The target is a GIY-YIG domain-containing protein from Alphaproteobacteria.

Target sequence: MLVFSRQPRGRNRSNLDLSQLQRRGQNFVYIIGSNDGGIWRSYVGWTIDLEARLDAHNTGKGAKSTRGRHWQLLYAEKHPTRGEAMSREWHLKRDRIFRKAVLPT

Starting minibinder: RLRVYEFEVTVEELEDGSVEIRPDVDADPDLPLNAFVRYESGGVVKVTMGPGAPVVLDPSKNDRPTEVFANQFVED

Modelled complex:
């Protein structure tokens, strides 16, 4: 059986304190895309507030590299901790093949 | 308001070597159900599923699925 699914959950749930459980589902790793003249560009980031972060990118308040373009959400993952989200973001930024796969055709 | 819904899938290798991916929840039928399949070679393929409808991946002699990322998100 070939099974993998990206699910945000703690591996040691019996050892988690309640504050860690309250943070679950709020750490996002995302890919946004912008199409300008038929050419797609993508950006990978992480955030605790996906809506606010997307708005920031679209209003020039996100990142220097995203200014002056209109961005749409292409992909998102939830992670239970900030550390997991930041680690995944680091790898995803460098995953040329995955980033190409999420772009609209 | 953007929301991310992750759903689980059942992945099953059929007798002819093909791989079936089936969503195991009643995800929102009005939104695309996307899975991204990573292969042993490192390749990634986007698979769009209909509500309640499995997708069958063609077999590859030398390239086998190793991970499936299944996401759905909703804009408010």
């Amino acid at each position: 059986m070939l099974v993998f699914s990206r699910q945000p959950r703690g591996r040691n749930r019996s050892n988690l304190d309640l504050s860690q459980l309250q943070r679950r589902g709020q750490n996002f790793v995302y890919i946004i895309g912008s199409n300008d003249g038929g050419i797609w560009r993508s950006y990978v980031g992480w955030t605790i507030d996906l809506e606010a972060r997307l708005d920031a990118h679209n209003t020039g308040k996100g990142a220097k590299s995203t200014r002056g373009r209109h961005w749409q959400l292409l992909y998102a993952e939830k992670h239970p901790t900030r550390g997991e989200a930041m680690s995944r973001e680091w790898h995803l930024k460098r995953d040329r093949i995955f980033r190409k796969a999420v772009l609209p055709t | 308001r953007l929301r991310v819904y992750e759903f689980e899938v059942t992945v099953e290798e059929l007798e002819d070597g093909s791989v079936e991916i089936r969503p195991d929840v009643d995800a929102d039928p009005d939104l695309p159900l996307n899975a991204f399949v990573r292969y042993e070679s490192g390749g990634v393929v986007k698979v769009t599923m209909g509500p309640g409808a499995p997708v069958v991946l063609d077999p590859s002699k030398n390239d086998r699925p190793t991970e499936v990322f299944a996401n759905q998100f909703v804009e408010d």

All structures and effects described here are computed predictions, assessed at the binding interface rather than measured.

With V4S/F7W, predicted binding is weaker than for the starting design. The binder's Val4, on its first strand, rests against target Phe28 and Leu50, while its loop residue Phe7 has no consistent partner. The mutant cannot be placed reliably. A small, polar serine probably suits that greasy patch poorly, though the tryptophan may contribute too.

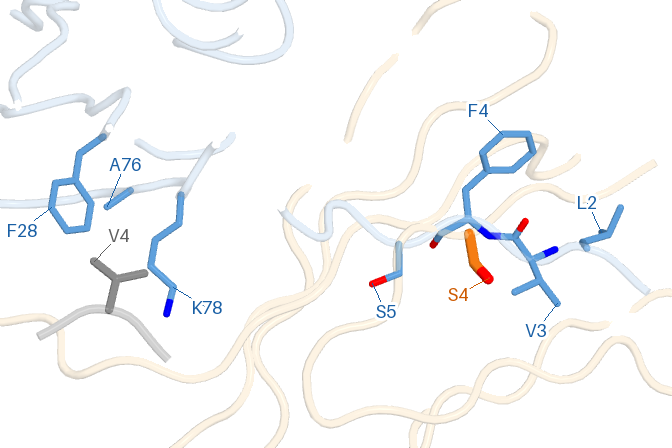
V4S laid onto the earlier pose near target Phe28, Ala76 and Lys78, with the old side chain gray, the new one orange and target residues blue. Each close-up shows one of several predicted models, with close polar atoms joined by dashes; the text goes by what most predictions agree on, which may be fewer bonds.

E8R/F36M/V44Q/E67I comes out far behind in the prediction. Binder Glu8 and Glu67 only graze the target, but Phe36 and Val44, on strands 4 and 5, together cover target Tyr75, Ile97, Phe98, Ala101 and Val102. No dependable pose emerges. Putting a flexible chain and a polar amide against this hydrophobic surface is the likeliest cause.

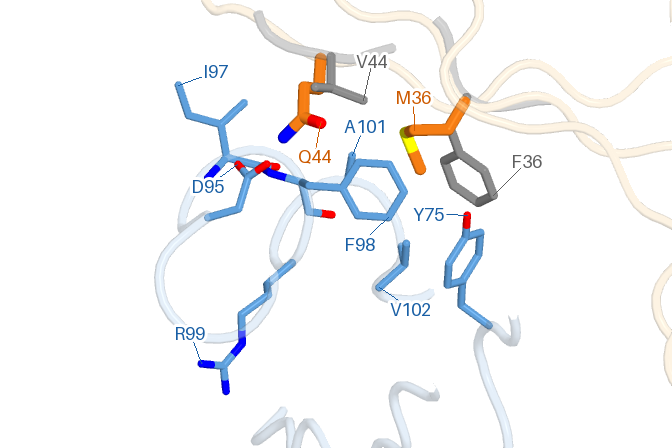
F36M/V44Q on the earlier pose, with target Tyr75, Ile97, Phe98, Ala101 and Val102.

E6W/K46I is predicted to diminish binding. The binder's loop residue Glu6 lies against target Lys78 and hydrogen-bonds to its backbone, whereas Lys46 just brushes target Ala101. The mutant's placement is uncertain, but tryptophan adds bulk and removes an acid beside a lysine, either of which could hurt.

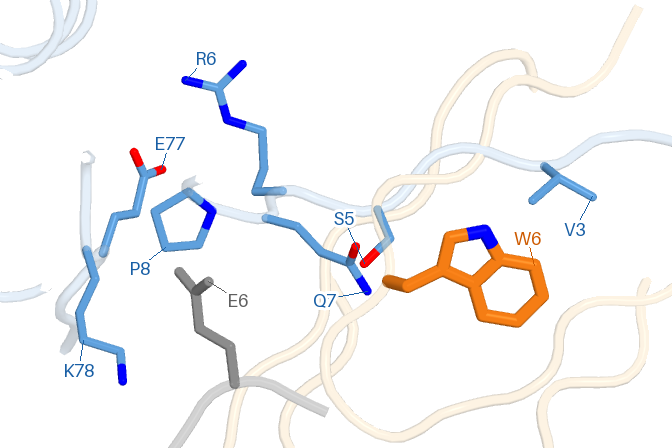
E6W on the earlier pose, with target Arg6, Gln7, Glu77 and Lys78.

For E6D/V11A/L14Q/N71T, predicted affinity increases. On binder strand 7, Thr71 keeps the asparagine's contact with target Tyr75 and adds a hydrogen bond to the backbone of target Ala76. Threonine suits both jobs, having a methyl and a hydroxyl on a strand-favoring frame. Binder Asp6 stays against target Lys78 but loses the backbone bond, Ala11 trades target Leu2 and Val3 for Phe4, and Gln14 remains out of contact. No single edit can take the credit, and all four carry forward as the current lead.

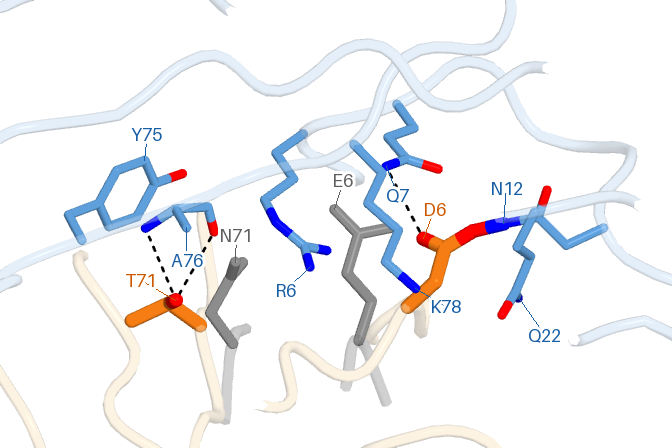
E6D/N71T with target Tyr75, Ala76 and Lys78.

V4I/F36R/F69N/F73L is computed to be strongly unfavorable, and its pose is unreliable. In the current lead, binder Val4 sits against target Phe28, Ala76 and Lys78, with a backbone hydrogen bond to the last. Three binder rings also go: Phe36 from the hydrophobic patch, Phe69 from target Arg6, Arg88 and Phe98, and Phe73 from target Leu73 and Leu74. Losing so much aromatic surface, partly to charged or polar groups, plausibly outweighs the mild edit at position 4.

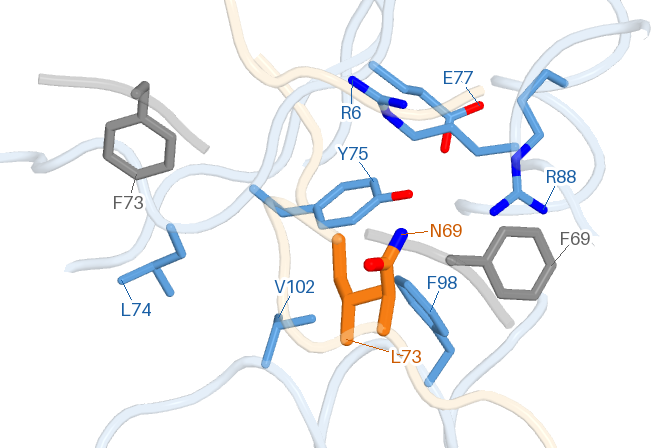
F69N/F73L on the earlier pose, with target Arg6, Leu74, Arg88 and Phe98.

Predicted binding is much stronger with V9I/E15D, which becomes the current lead. On binder strand 2, Val9 only skims target Phe4, and the longer isoleucine skims Ser5 as well. Binder position 15 has no lasting contact with either acid. These small differences do not explain so large a gain.

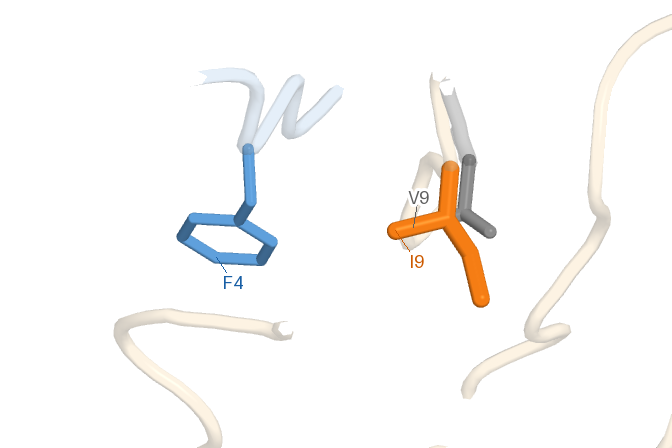
V9I beside target Phe4.

With R1M/D6N/E8V/G42A, predicted affinity decreases sharply. Binder Asp6 had lain against target Lys78 and made a backbone hydrogen bond to target Arg9, which binder Glu8 also touched. In a different pose, Asn6 only grazes target Arg6 and Gln7, and Val8 has no partner. Faint contacts from binder positions 1 and 42 to target Glu51 and Ile97 vanish too. Removing two acids from a loop facing basic residues may be what unsettles it.

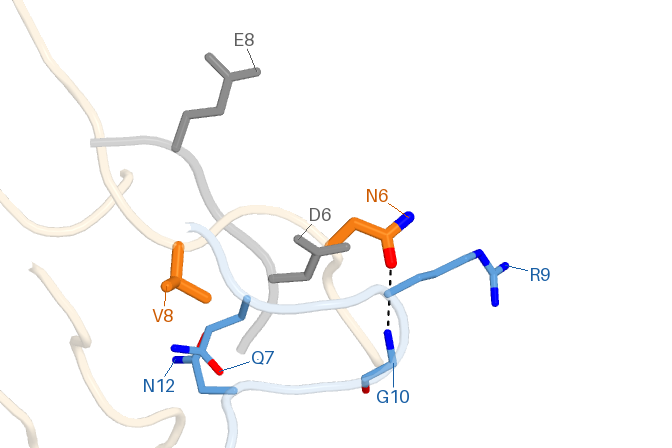
D6N/E8V near target Gln7 and Arg9, with the old binder laid onto the new pose.

R64K/P65V leaves predicted binding about the same, and the current lead stays. Binder position 64 has no regular partner before or after, and valine gives up only the proline's glancing contacts with target Leu2 and Phe4. This loop seems to tolerate modest edits.

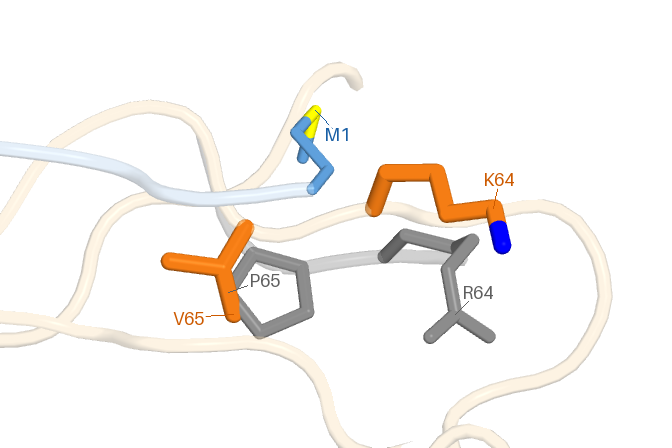
R64K/P65V with target Met1.

F7Y/A11L/E12L/A70V falls far behind in the prediction. Binder Ala11 had fitted against target Phe4, but leucine only brushes target Leu2 and Val3, perhaps because it is too long for this spot. Binder Tyr7 and Val70 remain marginal, like the residues they replace. Binder Leu12 gains packing on target Leu2, and Phe69 on target Tyr75, so the contacts account poorly for the size of the drop.

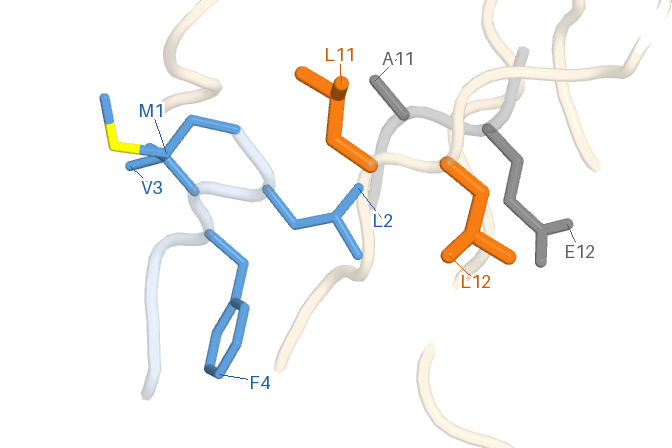
A11L/E12L along target Met1, Leu2, Val3 and Phe4.

I9Y/P65E/F69Y/F73L is predicted to diminish binding greatly, with no trustworthy pose. Binder Ile9 and Pro65 had touched the target's first strand only lightly, and now become bulkier and charged, respectively. Binder Phe69 gains a hydroxyl where it met target Arg6, Arg88 and Phe98, and Phe73 loses the ring that covered two target leucines. Any of these could disturb the fit.

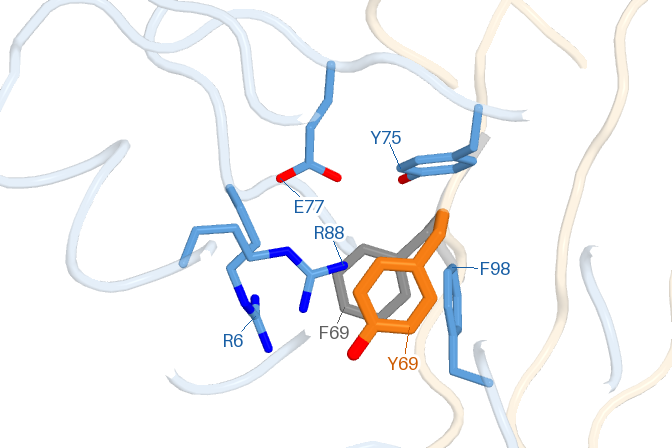
F69Y on the earlier pose, with target Arg6, Arg88 and Phe98.

For A11V/E12D/F69L/F73L, predicted binding is far weaker. Binder Leu69 keeps target Phe98 but loses Arg6 and Arg88, while binder Leu73 keeps target Leu73 but loses Leu74. Leucine appears to lack the reach of a ring, and it offers no flat face to an arginine. Binder positions 11 and 12 lose their contacts, the pose shifts, and binder Leu2 leaves target Leu50.

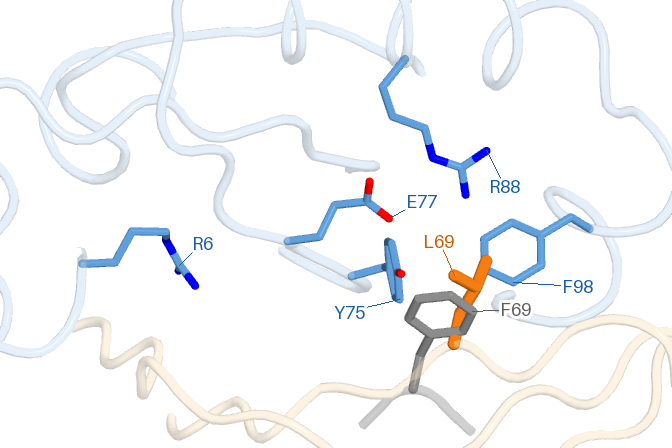
F69L with target Arg6, Arg88 and Phe98.

The seemingly conservative F7Y/T10S is computed to be highly unfavorable. Binder Thr10 had rested on target Val3, a contact that serine, lacking the methyl, does not keep. Binder Tyr7 settles against target Glu77, where the phenylalanine had grazed target Gln7 and Arg9. As the pose shifts, binder Phe69 gains target Tyr75, but Val4 loses target Phe28 and Ala76, and Leu2 loses target Glu51. The new contacts seem to come at the expense of the binder's first strand.

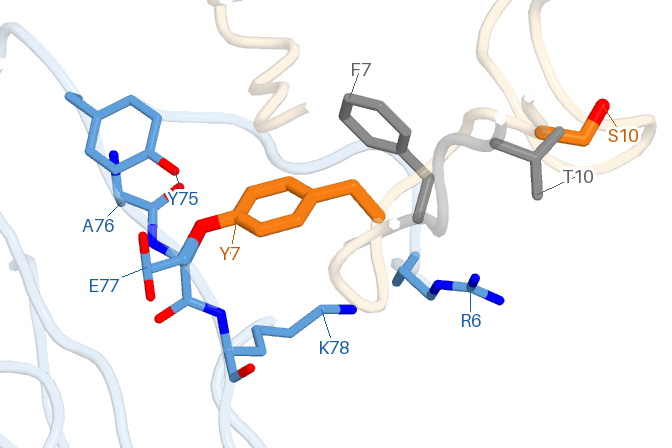
F7Y/T10S near target Ala76, Glu77 and Lys78, with the old binder laid onto the new pose.

Predicted affinity decreases steeply with D6F/D24N/D26F/F36Y. The binder's Asp24 and Asp26 lose their salt bridges to target Arg9, and position 6 loses its backbone bond to that residue. Binder Tyr36 keeps all the phenylalanine's partners. Binder Phe6 spreads over target Phe28, Ala76, Glu77 and Lys78, while in the shifted pose Val4 loses the first two and Leu2 loses target Leu50. Extra contacts from binder Phe69 and Phe73 do not compensate, suggesting that the charge pairs and the original seating matter more.

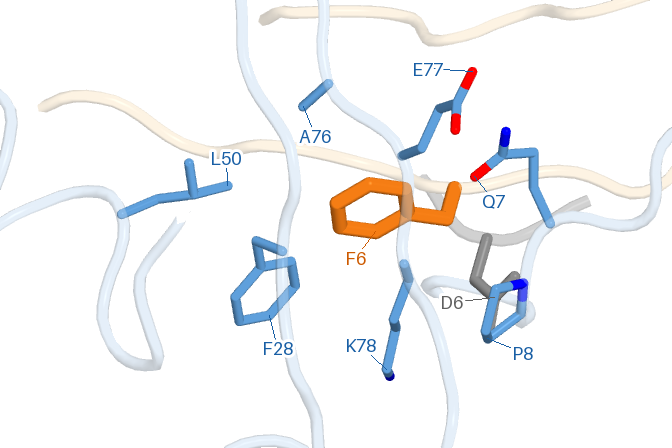
D6F among target Phe28, Ala76, Glu77 and Lys78.

E8K/A11V is roughly neutral in the prediction and is not kept. Binder position 8 loses target Arg9, position 11 loses target Phe4, and the pose shifts. Neither contact seems essential, so losing Glu8 or Ala11 is unlikely by itself to explain the earlier large drops.

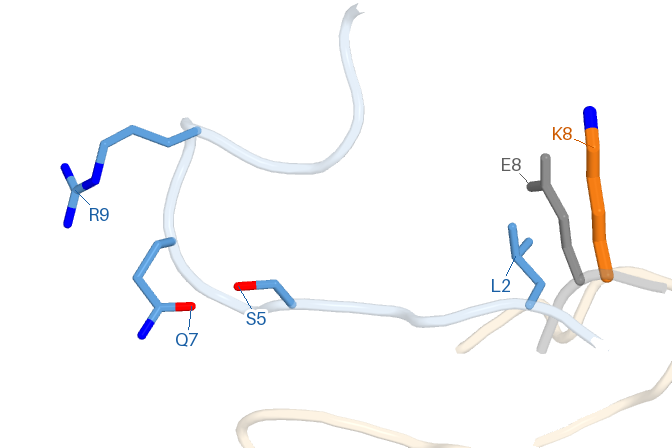
E8K with target Ser5, Gln7 and Arg9.

With F36Y/V44Q, predicted binding is much weaker and the binder has no well-defined position. Both edits bring polar groups to the patch around target Ile97, Phe98, Ala101 and Val102, where hydrogen-bond partners are probably scarce. Tyr36 kept its packing in an earlier mutant, which casts suspicion on Gln44, though neither edit appears alone.

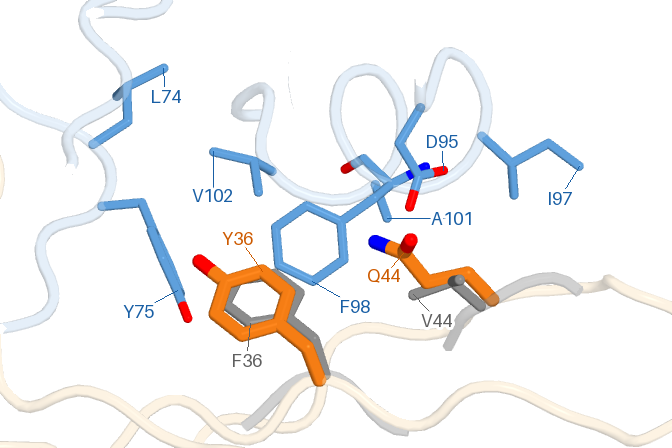
F36Y/V44Q on the earlier pose, with target Tyr75, Ile97, Phe98, Ala101 and Val102.

D58P/E75F is predicted to boost binding and becomes the current lead. Binder Glu75, on strand 7, had no steady partner, whereas phenylalanine reaches Leu54 on a target helix. Binder Ile9 also gains a backbone hydrogen bond to target Ser5. The added hydrophobic contact is the natural explanation, although Pro58, which stays off the target, might help by stiffening its loop.

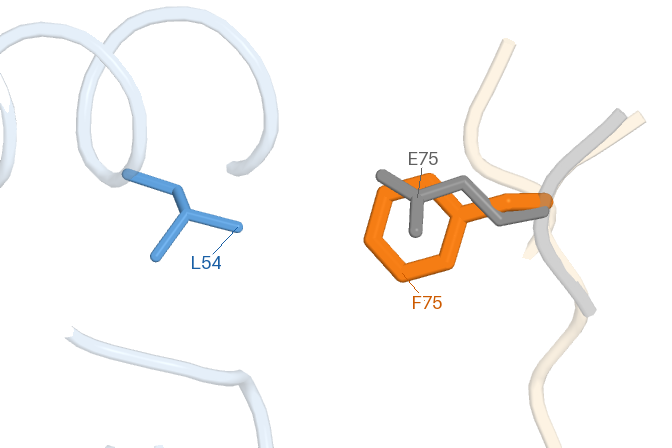
E75F beside target Leu54.

F7W/F36A/R38Q/V44A comes out far behind in the prediction and yields no reliable pose. Alanines at binder positions 36 and 44 strip away most of the cover over target Phe98 and its neighbors, and glutamine cannot reproduce binder Arg38's salt bridge to target Asp95. These losses probably matter more than the edit at the lightly touching Phe7.

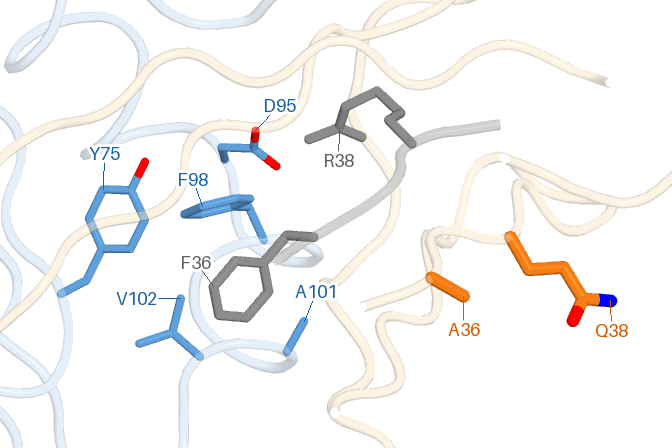
F36A/R38Q on the earlier pose, with target Tyr75, Asp95, Phe98 and Val102.

The best design overall carries E6D/V9I/V11A/L14Q/E15D/D58P/N71T/E75F. Its interface is confidently modelled, and its predicted binding is far stronger than the starting design's.

Final minibinder: RLRVYDFEITAEEQDDGSVEIRPDVDADPDLPLNAFVRYESGGVVKVTMGPGAPVVLPPSKNDRPTEVFATQFVFD

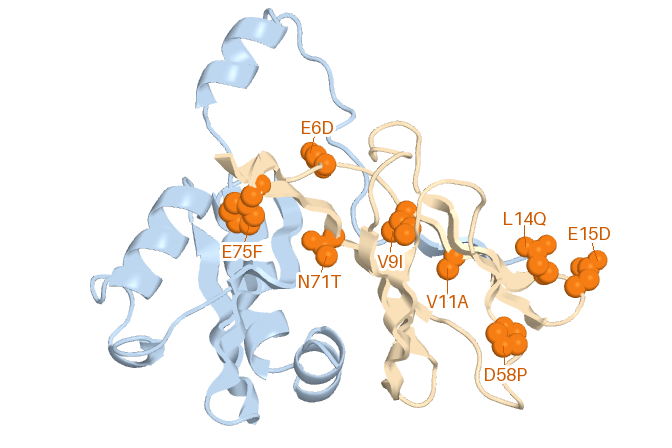
The final complex, with the target pale blue, the binder pale orange and side chains that differ from the start as orange spheres.

Against this target, the predictions favor broad hydrophobic cover. Binder Phe36 and Val44 fill the patch around target Tyr75, Ile97, Phe98, Ala101 and Val102. Phenylalanines at binder positions 69, 73 and 75 meet, respectively, target Arg6, Arg88 and Phe98, target Leu73 and Leu74, and target Leu54. Binder Leu2 and Val4 supply aliphatic packing on target Leu50 and Phe28.

The predictions also favor well-placed polar links. Binder Ala11, Glu13 and Val68 pair their backbones with target Phe4, Leu2 and Arg6, and binder Thr71 bonds to the backbone of target Ala76. Acids at binder positions 6, 24 and 26 suit target Lys78 and Arg9, while binder Arg38 complements target Asp95.

Because edits always come in groups, these assignments are inferences. The predictions argue against polar or smaller replacements at the hydrophobic anchors, against removing the acids together, and against large rings added at binder positions 6 and 7, where new contacts can cost the binder its existing seat.